# Fitting a nanobody to an acidic carrier domain

How does a binder grip a surface where negative charges lie beside greasy side chains and exposed backbone? Covering the greasy parts is favorable, but polar groups stripped of water need new partners. This is the problem posed by our target, a carrier domain-containing protein from Tsuneonella.

Target: MLESVGLGGDGDEAIAIENAFARFGVDVPIEDAPKWVTVGDVWSSLCRIVPRAPDQPDAFLRFCTALACESSVDPRLVDQDSRLLV

Starting nanobody: QVQLVESGGGLVQPGGSLRLSCAASGSTLDNYYSGWYRQAPGKQRELVAHIWLGVLITYADSVKGRFTISRDNAKNTVYLQMNSLKPEDTAVYYCNERSGEITDGYLPTRGAIDSWGQGTQVTVSS

The predicted pose of the binder on its target:
Amino acid sequence: MLESVGLGGDGDEAIAIENAFARFGVDVPIEDAPKWVTVGDVWSSLCRIVPRAPDQPDAFLRFCTALACESSVDPRLVDQDSRLLV
Amino acid sequence: QVQLVESGGGLVQPGGSLRLSCAASGSTLDNYYSGWYRQAPGKQRELVAHIWLGVLITYADSVKGRFTISRDNAKNTVYLQMNSLKPEDTAVYYCNERSGEITDGYLPTRGAIDSWGQGTQVTVSS
């Protein structure tokens, strides 16, 4: 499993996270942002807004695919403990 | 329509310092992203530093500890303080700002204005 999605070095965690929320049709909850360190932190924020997200087929993979669009990592290797930034 | 004007670039010796400024005009929307990017000849544009959602600051590894991004909301101006400059920092530096209408603590995915400056040259020459 990846230790990090690799955002923030030359990547765009802002764009990646905005894309992930947009993929699920919801806006970014600004007050949650200071707590985001890992992929799981952002996923938890999304699931609070879209409680049925975990019930969708491949939902976490779709979320990670949106996050990884600004990096070269394979989204299938991402888990909730993966860090957002290097 | 947001207009961004960079200033503060120039020629400096290695180890020197420069402070870049990016002044924004023409928008009443809330700024939620301010960033500095750079592009050296023959290379892709790369992130240098950004402030996202007012609180999330990120630096490229190559500039951590040497560069500081800050924003003065009253002046609609974002700054990049560059210390301990190296020849590798030579590039055109661009500012990028994103503004939108924040509602009830949520950043909407639509209606954001994404603006770029025309760039300012920084040259670090021994």

Every structure and binding effect here is a computer prediction, not a measurement. Numbering runs sequentially along each chain, without an antibody scheme. Each round mutates the working design, the best so far, and is judged against it.

## Round 1: Position 105

Problem: Binder Gly105, in the CDR3 loop, shares a backbone hydrogen bond with target Ile30. Is asparagine in place of Gly105 enhancing, neutral or detrimental?

Solution: Detrimental, by prediction, and no reliable binding pose emerges. Having no side chain, glycine may allow a close approach or a bend that asparagine resists.

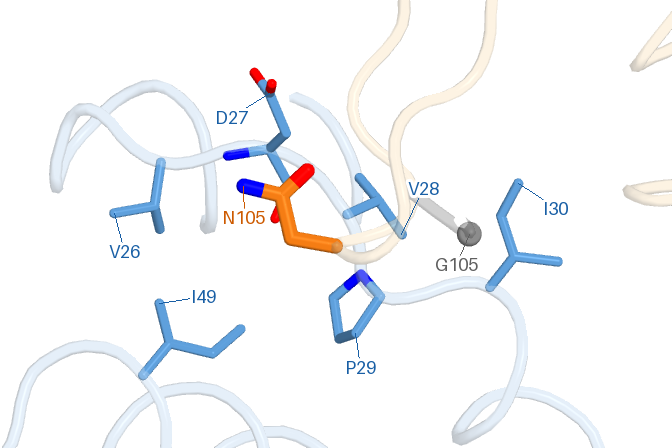
Asparagine at 105 overlaid on the earlier pose near target Pro29 and Ile30, with old side chains gray, new ones orange and target residues blue. Only one of the repeated predictions is pictured each time, with dashes for its possible hydrogen bonds; the text follows the consensus of the predictions, so the two can differ.

## Round 2: Positions 105 and 108

Problem: Binder Gly105 bonds to target Ile30, while Pro108 only grazes target Asp27. What should we expect from isoleucine in place of Gly105 with tyrosine in place of Pro108?

Solution: Much weaker predicted binding, with no dependable pose. Losing glycine is again suspect, but we cannot separate the two mutations.

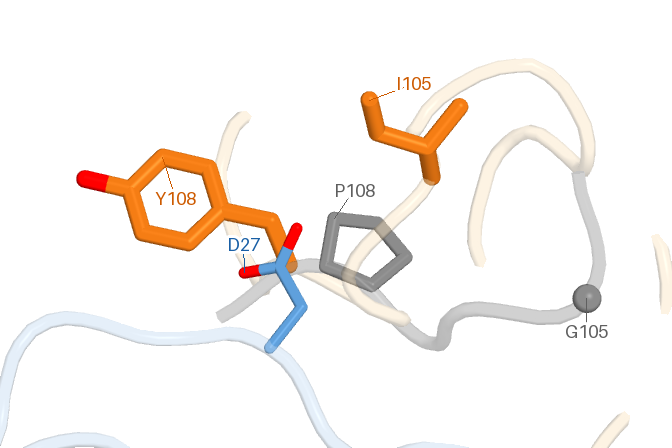
Isoleucine at 105 and tyrosine at 108, overlaid on the earlier pose with target Asp27.

## Round 3: Position 109

Problem: Binder Thr109, in CDR3, rests on target Ala22 and makes a backbone hydrogen bond to Asp27. Would asparagine in place of Thr109 loosen the hold?

Solution: No, the predicted hold is about the same, and threonine stays. The Ala22 contact goes while the hydrogen bond survives, suggesting that this packing matters little.

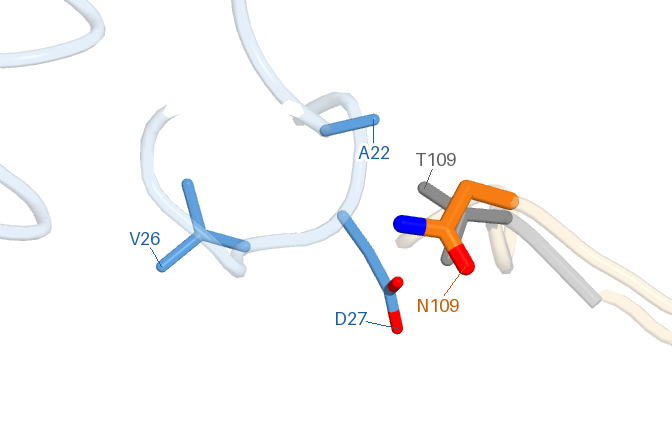
Asparagine at 109 with target Ala22 and Asp27.

## Round 4: Position 56

Problem: Binder Leu56, in CDR2, lies against target Ala33. Does arginine in place of Leu56 improve complementarity?

Solution: Yes, predicted binding improves, and Arg56 joins the working design. It forms a salt bridge with target Glu13, hydrogen-bonds to the backbone of Ala33 and Trp36, and packs against both. Arginine likely suits this mixed pocket because its long stem preserves packing while its positive tip satisfies several oxygens.

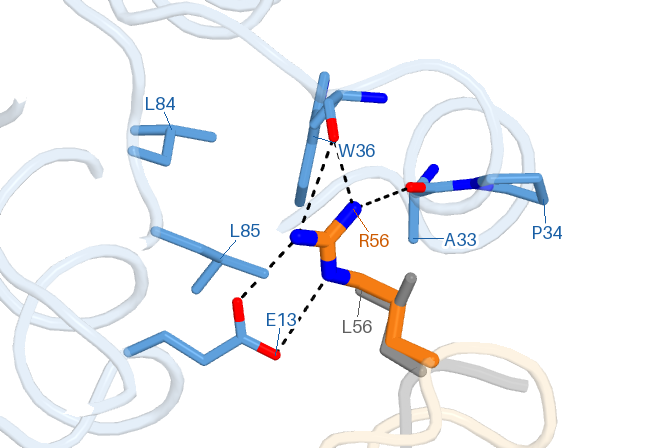
Arginine at 56 with target Glu13, Ala33 and Trp36.

## Round 5: Position 32

Problem: Binder Tyr32, in CDR1, just brushes target Glu18. Does lysine in place of Tyr32 make a better binder?

Solution: No, a worse one in the model, so tyrosine stays. Lysine finds no lasting partner, and packing shifts elsewhere, with binder Tyr106 leaving target Ile49. A positive charge near an acid is apparently not enough, and the ring may help support neighboring loops.

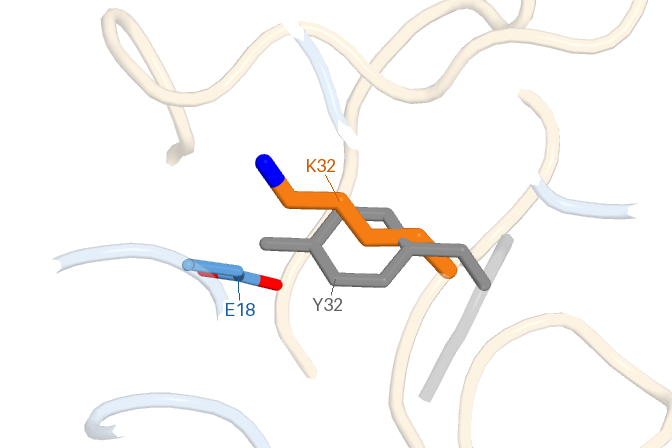
Lysine at 32 with target Glu18.

## Round 6: Position 107

Problem: Binder Leu107, in CDR3, packs against target Glu18 and Ile30 and pairs its backbone with Val28. Imagine only phenylalanine in place of Leu107. How would affinity compare?

Solution: Predicted affinity is lower, so leucine stays. Phenylalanine keeps the Val28 and Ile30 contacts but loses Glu18, and binder Leu53 slips off Ile30. New contacts elsewhere, including a salt bridge from binder Arg98 to Glu18, do not compensate. A flat ring probably fits less well than a branched chain.

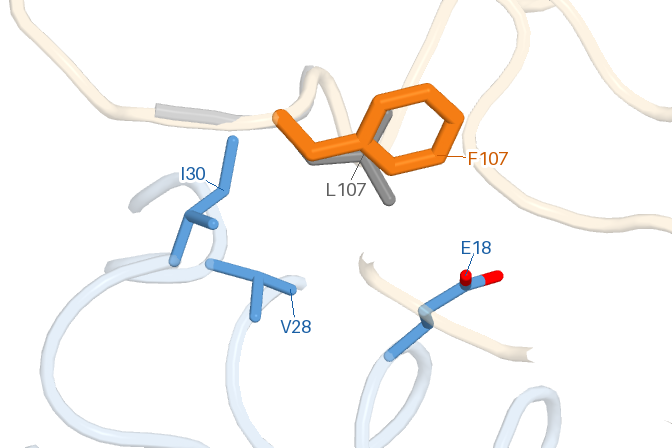
Phenylalanine at 107 with target Glu18, Val28 and Ile30.

## Round 7: Positions 52 and 112

Problem: Binder Trp52, in CDR2, covers target Glu13, Ala14, Ile17, Glu18 and Trp36 and hydrogen-bonds to Glu18. Binder Ala112, in CDR3, has no stable contact. How would you classify tyrosine in place of Trp52 with threonine in place of Ala112?

Solution: Strongly detrimental in the prediction, with no trustworthy pose, so neither is kept. This round alone cannot tell us which mutation is responsible.

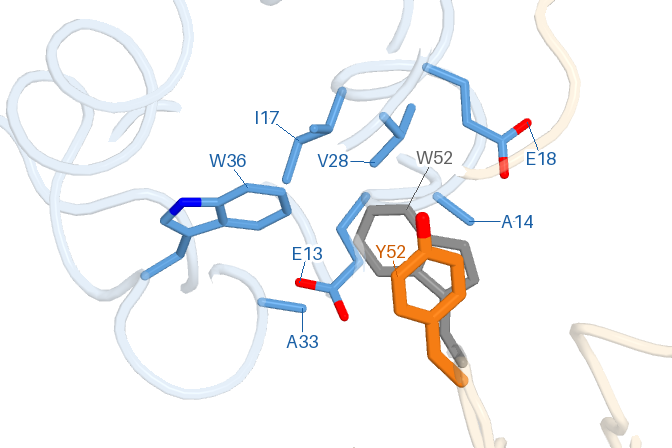
Tyrosine at 52 overlaid on the earlier pose with target Ala14, Ile17, Glu18 and Trp36.

## Round 8: Positions 28 and 52

Problem: Binder Thr28, in CDR1, has no steady target contact, while Trp52 covers the patch around target Ala14 and Glu18. What should we expect from aspartate in place of Thr28 with tyrosine in place of Trp52?

Solution: Stronger predicted binding, and both mutations are carried forward. Tyr52 packs against target Ala14, Ile17 and Glu18, retains the Glu18 hydrogen bond and adds one to the Ala14 backbone. Asp28 makes no steady contact, yet we cannot credit either mutation alone. Tyrosine evidently can fit, which casts suspicion on Thr112 in round 7.

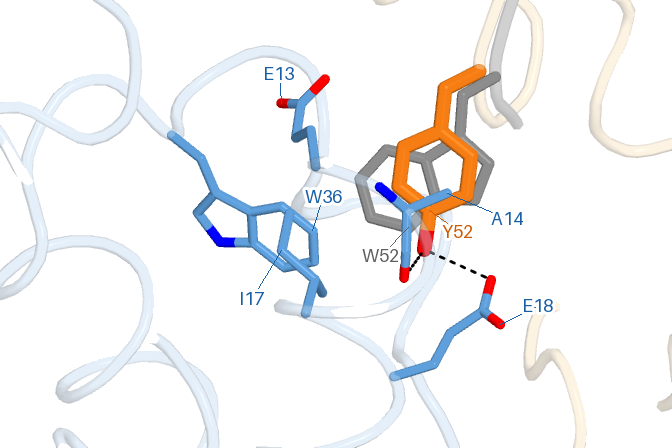
Tyrosine at 52 with target Ala14, Ile17 and Glu18.

## Round 9: Position 53

Problem: Binder Leu53, in CDR2, nestles against target Ile30 and Ala33. Would threonine in place of Leu53 loosen the hold?

Solution: Yes, the predicted hold loosens greatly, and the pose becomes uncertain. Shorter and more polar, threonine probably covers this hydrophobic patch poorly. Leucine stays.

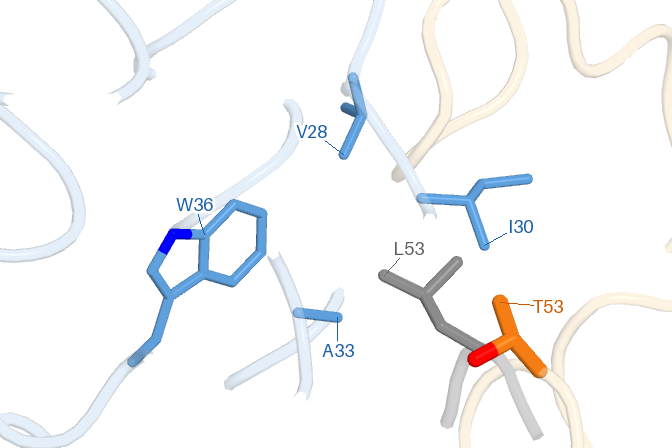
Threonine at 53 overlaid on the earlier pose with target Ile30 and Ala33.

## Round 10: Positions 32 and 105

Problem: Binder Tyr32 skims target Glu18, and Gly105 bonds to the Ile30 backbone. Does leucine in place of Tyr32 with alanine in place of Gly105 improve complementarity?

Solution: No, predicted binding worsens sharply, leaving no credible pose, and the pair is dropped. Even a methyl group may be too much at 105, although losing Tyr32 could also be responsible.

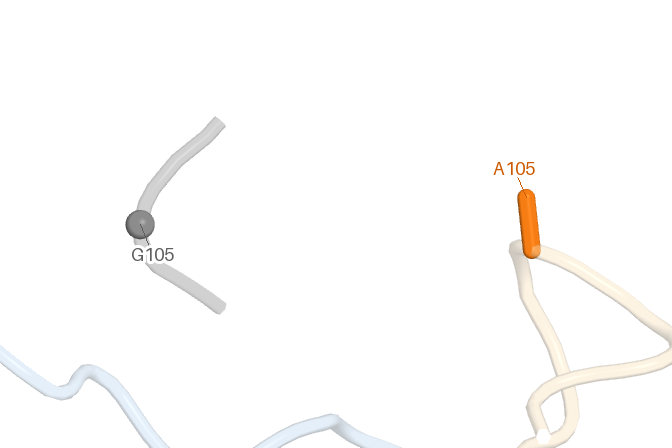
Alanine at 105 overlaid on the earlier pose, with no target residue near enough to draw.

## Round 11: Position 56

Problem: Binder Arg56 forms a salt bridge with target Glu13 and both packs against and hydrogen-bonds to Ala33 and Trp36. Does glutamine in place of Arg56 make a better binder?

Solution: No, the model makes it far worse, so arginine stays. Glutamine keeps the hydrogen bonds to the target backbone but loses the salt bridge and packing, and binder Leu53 leaves Ile30. Together with round 4, this suggests that charge and reach matter beyond hydrogen bonding.

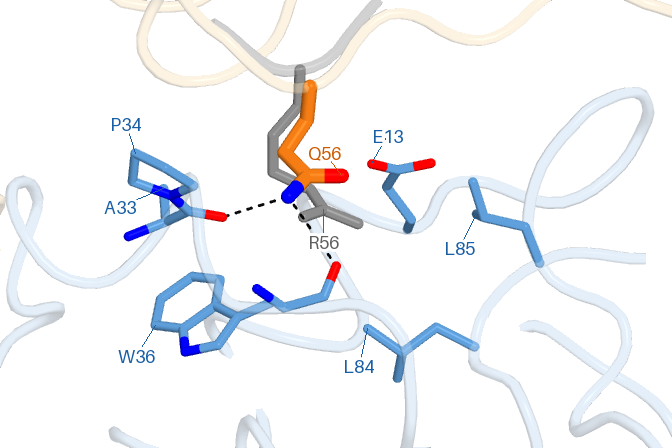
Glutamine at 56 with target Glu13, Ala33 and Trp36.

## Round 12: Position 107

Problem: Binder Leu107 still bonds to the target Val28 backbone and touches Ile30. With only tyrosine in place of Leu107, how would affinity compare?

Solution: Predicted affinity is far lower, with no reliable pose, and leucine remains. As with phenylalanine, ring shape is a plausible cause, and the hydroxyl may add the cost of burying a polar group.

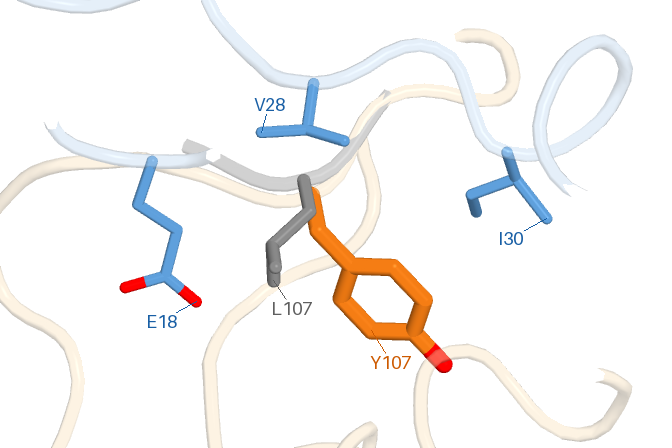
Tyrosine at 107 with target Glu18, Val28 and Ile30.

## Round 13: Position 102

Problem: Binder Ile102, in CDR3, leans on target Ile30. Is leucine in place of Ile102 enhancing, neutral or detrimental?

Solution: Severely detrimental by prediction, with no convincing pose, so isoleucine stays. The two are isomers, so the position of the branch presumably matters, either for packing or for the loop's shape.

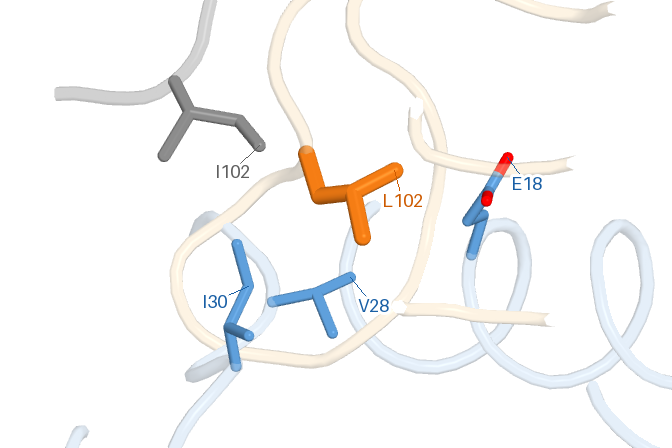
Leucine at 102 overlaid on the earlier pose with target Val28 and Ile30.

## Round 14: Position 108

Problem: Binder Pro108, in CDR3, makes only glancing contact with target Asp27. What should we expect from serine in place of Pro108?

Solution: Enhanced binding is predicted, and Ser108 enters the working design. It too only grazes Asp27. Elsewhere, binder His50 gains packing against target Glu13, while Thr109 leaves Ala22. These contacts hardly explain the gain, but removing proline's rigid ring may let the loop settle.

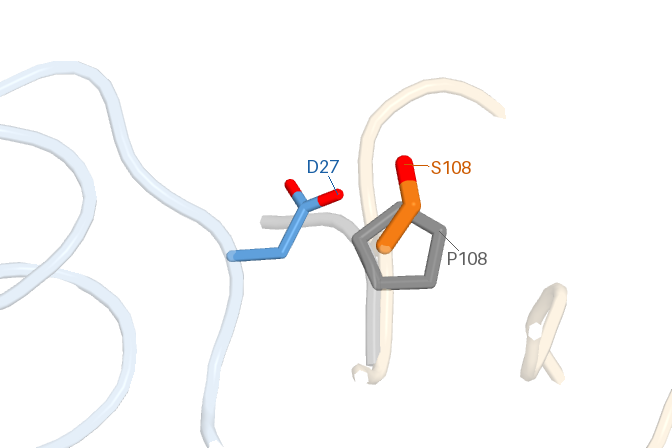
Serine at 108 with target Asp27.

## Round 15: Position 98

Problem: Binder Arg98, at the base of CDR3, forms a salt bridge with target Asp12. Would serine in place of Arg98 loosen the hold?

Solution: Yes, the predicted hold loosens, and arginine stays. Serine makes no lasting contact, and binder His50 loses its packing against Glu13. A long, positive side chain seems needed to reach this acid.

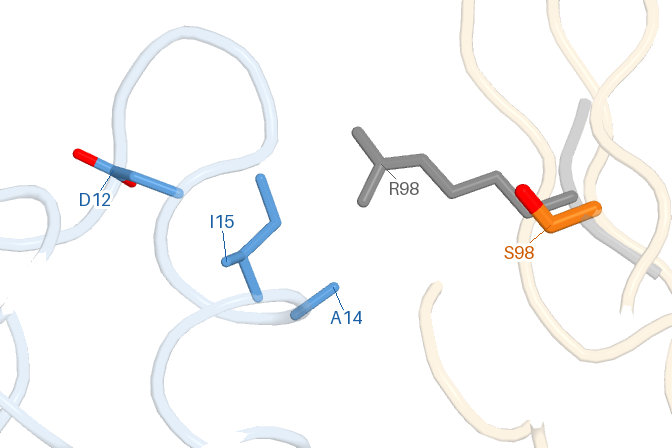
Serine at 98 with target Asp12, Ala14 and Ile15.

## Round 16: Positions 58 and 107

Problem: Binder Thr58, in CDR2, lightly touches target Gly8, Glu13 and Leu85, while Leu107 engages Val28 and Ile30. Does asparagine in place of Thr58 with tryptophan in place of Leu107 improve complementarity?

Solution: No, predicted binding is far worse, and neither is kept. Asn58 packs against target Leu85 and Trp107 adds a hydrogen bond to Glu18, but binder Tyr52 loses its bond to the Ala14 backbone. More contacts need not mean a better fit. The earlier rings at 107 make tryptophan the suspect, without proving it.

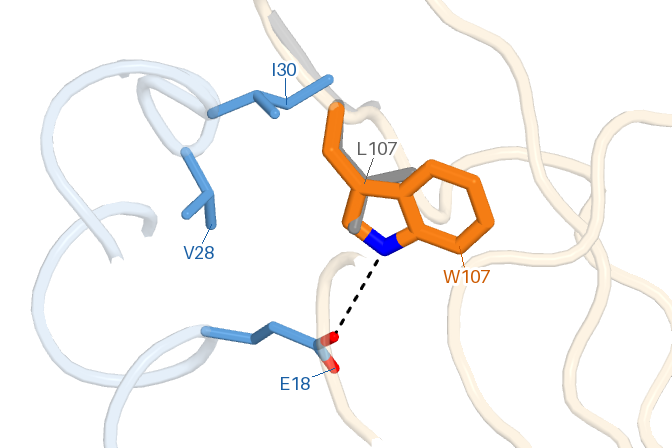
Tryptophan at 107 with target Glu18, Val28 and Ile30.

## Round 17: Positions 107 and 108

Problem: Binder Leu107 holds target Val28 and Ile30, and Ser108 skims Asp27. Does serine in place of Leu107 with asparagine in place of Ser108 make a better binder?

Solution: No, a much worse one by prediction, with no dependable pose, so the pair is dropped. Serine may leave Ile30 poorly covered, though Asn108 could share the blame.

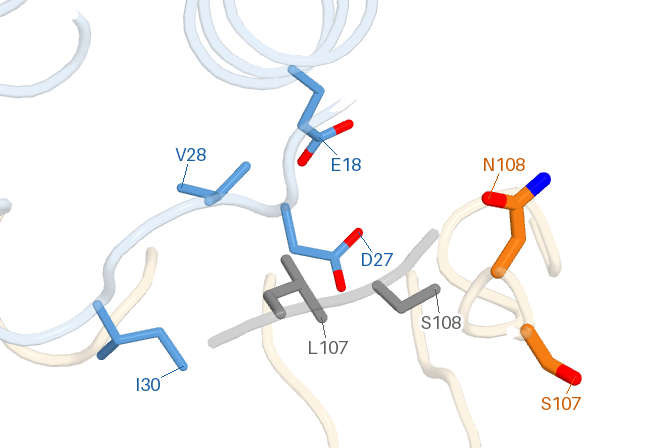
Serine at 107 and asparagine at 108, overlaid on the earlier pose with target Asp27, Val28 and Ile30.

## Round 18: Position 52

Problem: Binder Tyr52 lies across target Glu13, Ala14, Ile17 and Glu18, hydrogen-bonding to Ala14 and Glu18. Imagine only aspartate in place of Tyr52. How would affinity compare?

Solution: Predicted affinity is far lower, so tyrosine stays. Aspartate keeps the bond to the Ala14 backbone but loses the packing and brings negative charge close to Glu13. Binder His50 also lets go of Glu13. Repulsion and the missing ring probably both contribute.

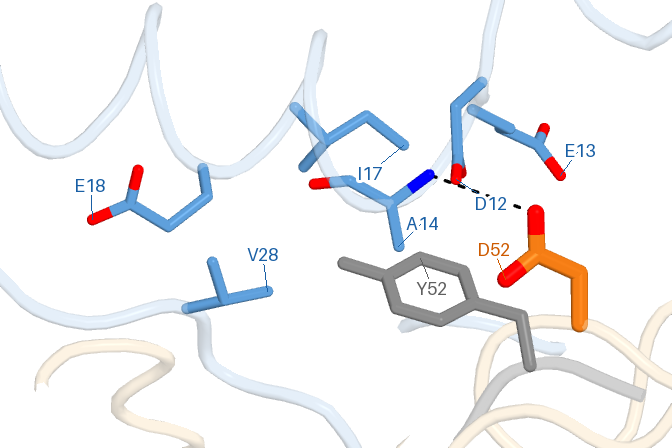
Aspartate at 52 with target Glu13, Ala14, Ile17 and Glu18.

## Round 19: Position 108

Problem: Binder Ser108 sits at the fringe of target Asp27. How would you classify glycine in place of Ser108?

Solution: Roughly neutral in the prediction, and serine stays. Glycine also just brushes Asp27, suggesting that round 14's gain owes more to removing proline than to adding a hydroxyl.

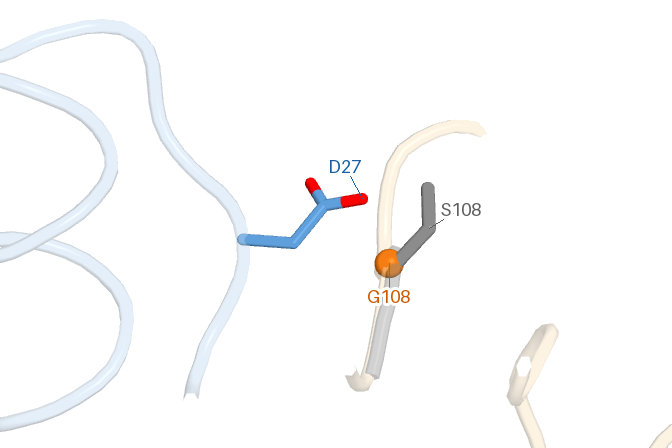
Glycine at 108 with target Asp27.

## What this target wants

The best design carries aspartate in place of Thr28, tyrosine in place of Trp52, arginine in place of Leu56 and serine in place of Pro108. It is predicted to bind far better than the starting nanobody, and its interface is modelled with confidence.

Final nanobody: QVQLVESGGGLVQPGGSLRLSCAASGSDLDNYYSGWYRQAPGKQRELVAHIYLGVRITYADSVKGRFTISRDNAKNTVYLQMNSLKPEDTAVYYCNERSGEITDGYLSTRGAIDSWGQGTQVTVSS

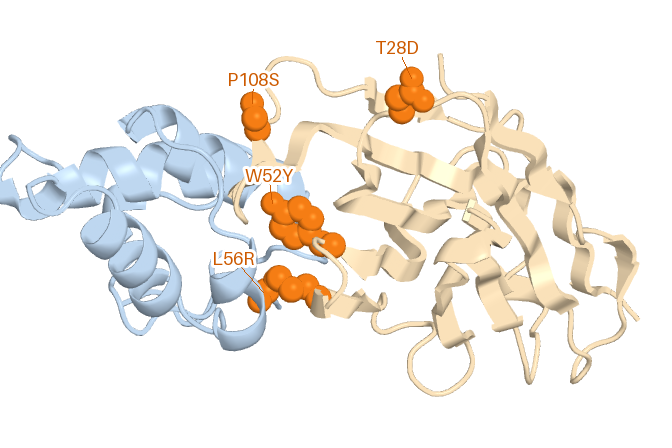
The final complex, with the target pale blue, the binder pale orange and the changed side chains as orange spheres.

The predictions favor long, positive side chains that reach the target's acids: binder Arg56 for Glu13 and Arg98 for Asp12. Binder Arg110 also pairs with Asp27, although it is never varied. At binder position 52, they favor an aromatic hydrogen-bond donor lying across the target helix from Glu13 to Glu18.

Around target Ile30 and Ala33, they favor branched hydrophobic side chains of particular shapes, namely binder Leu53, Ile102 and Leu107. Binder Gly105 and Leu107 supply backbone hydrogen bonds to target Ile30 and Val28, and a small, flexible residue suits binder position 108.

On the binder, the predictions argue against a side chain at 105, rings at 107, an acid at 52, lysine at 32, reshaping Ile102, and shorter, uncharged polar residues at 53, 56 or 98.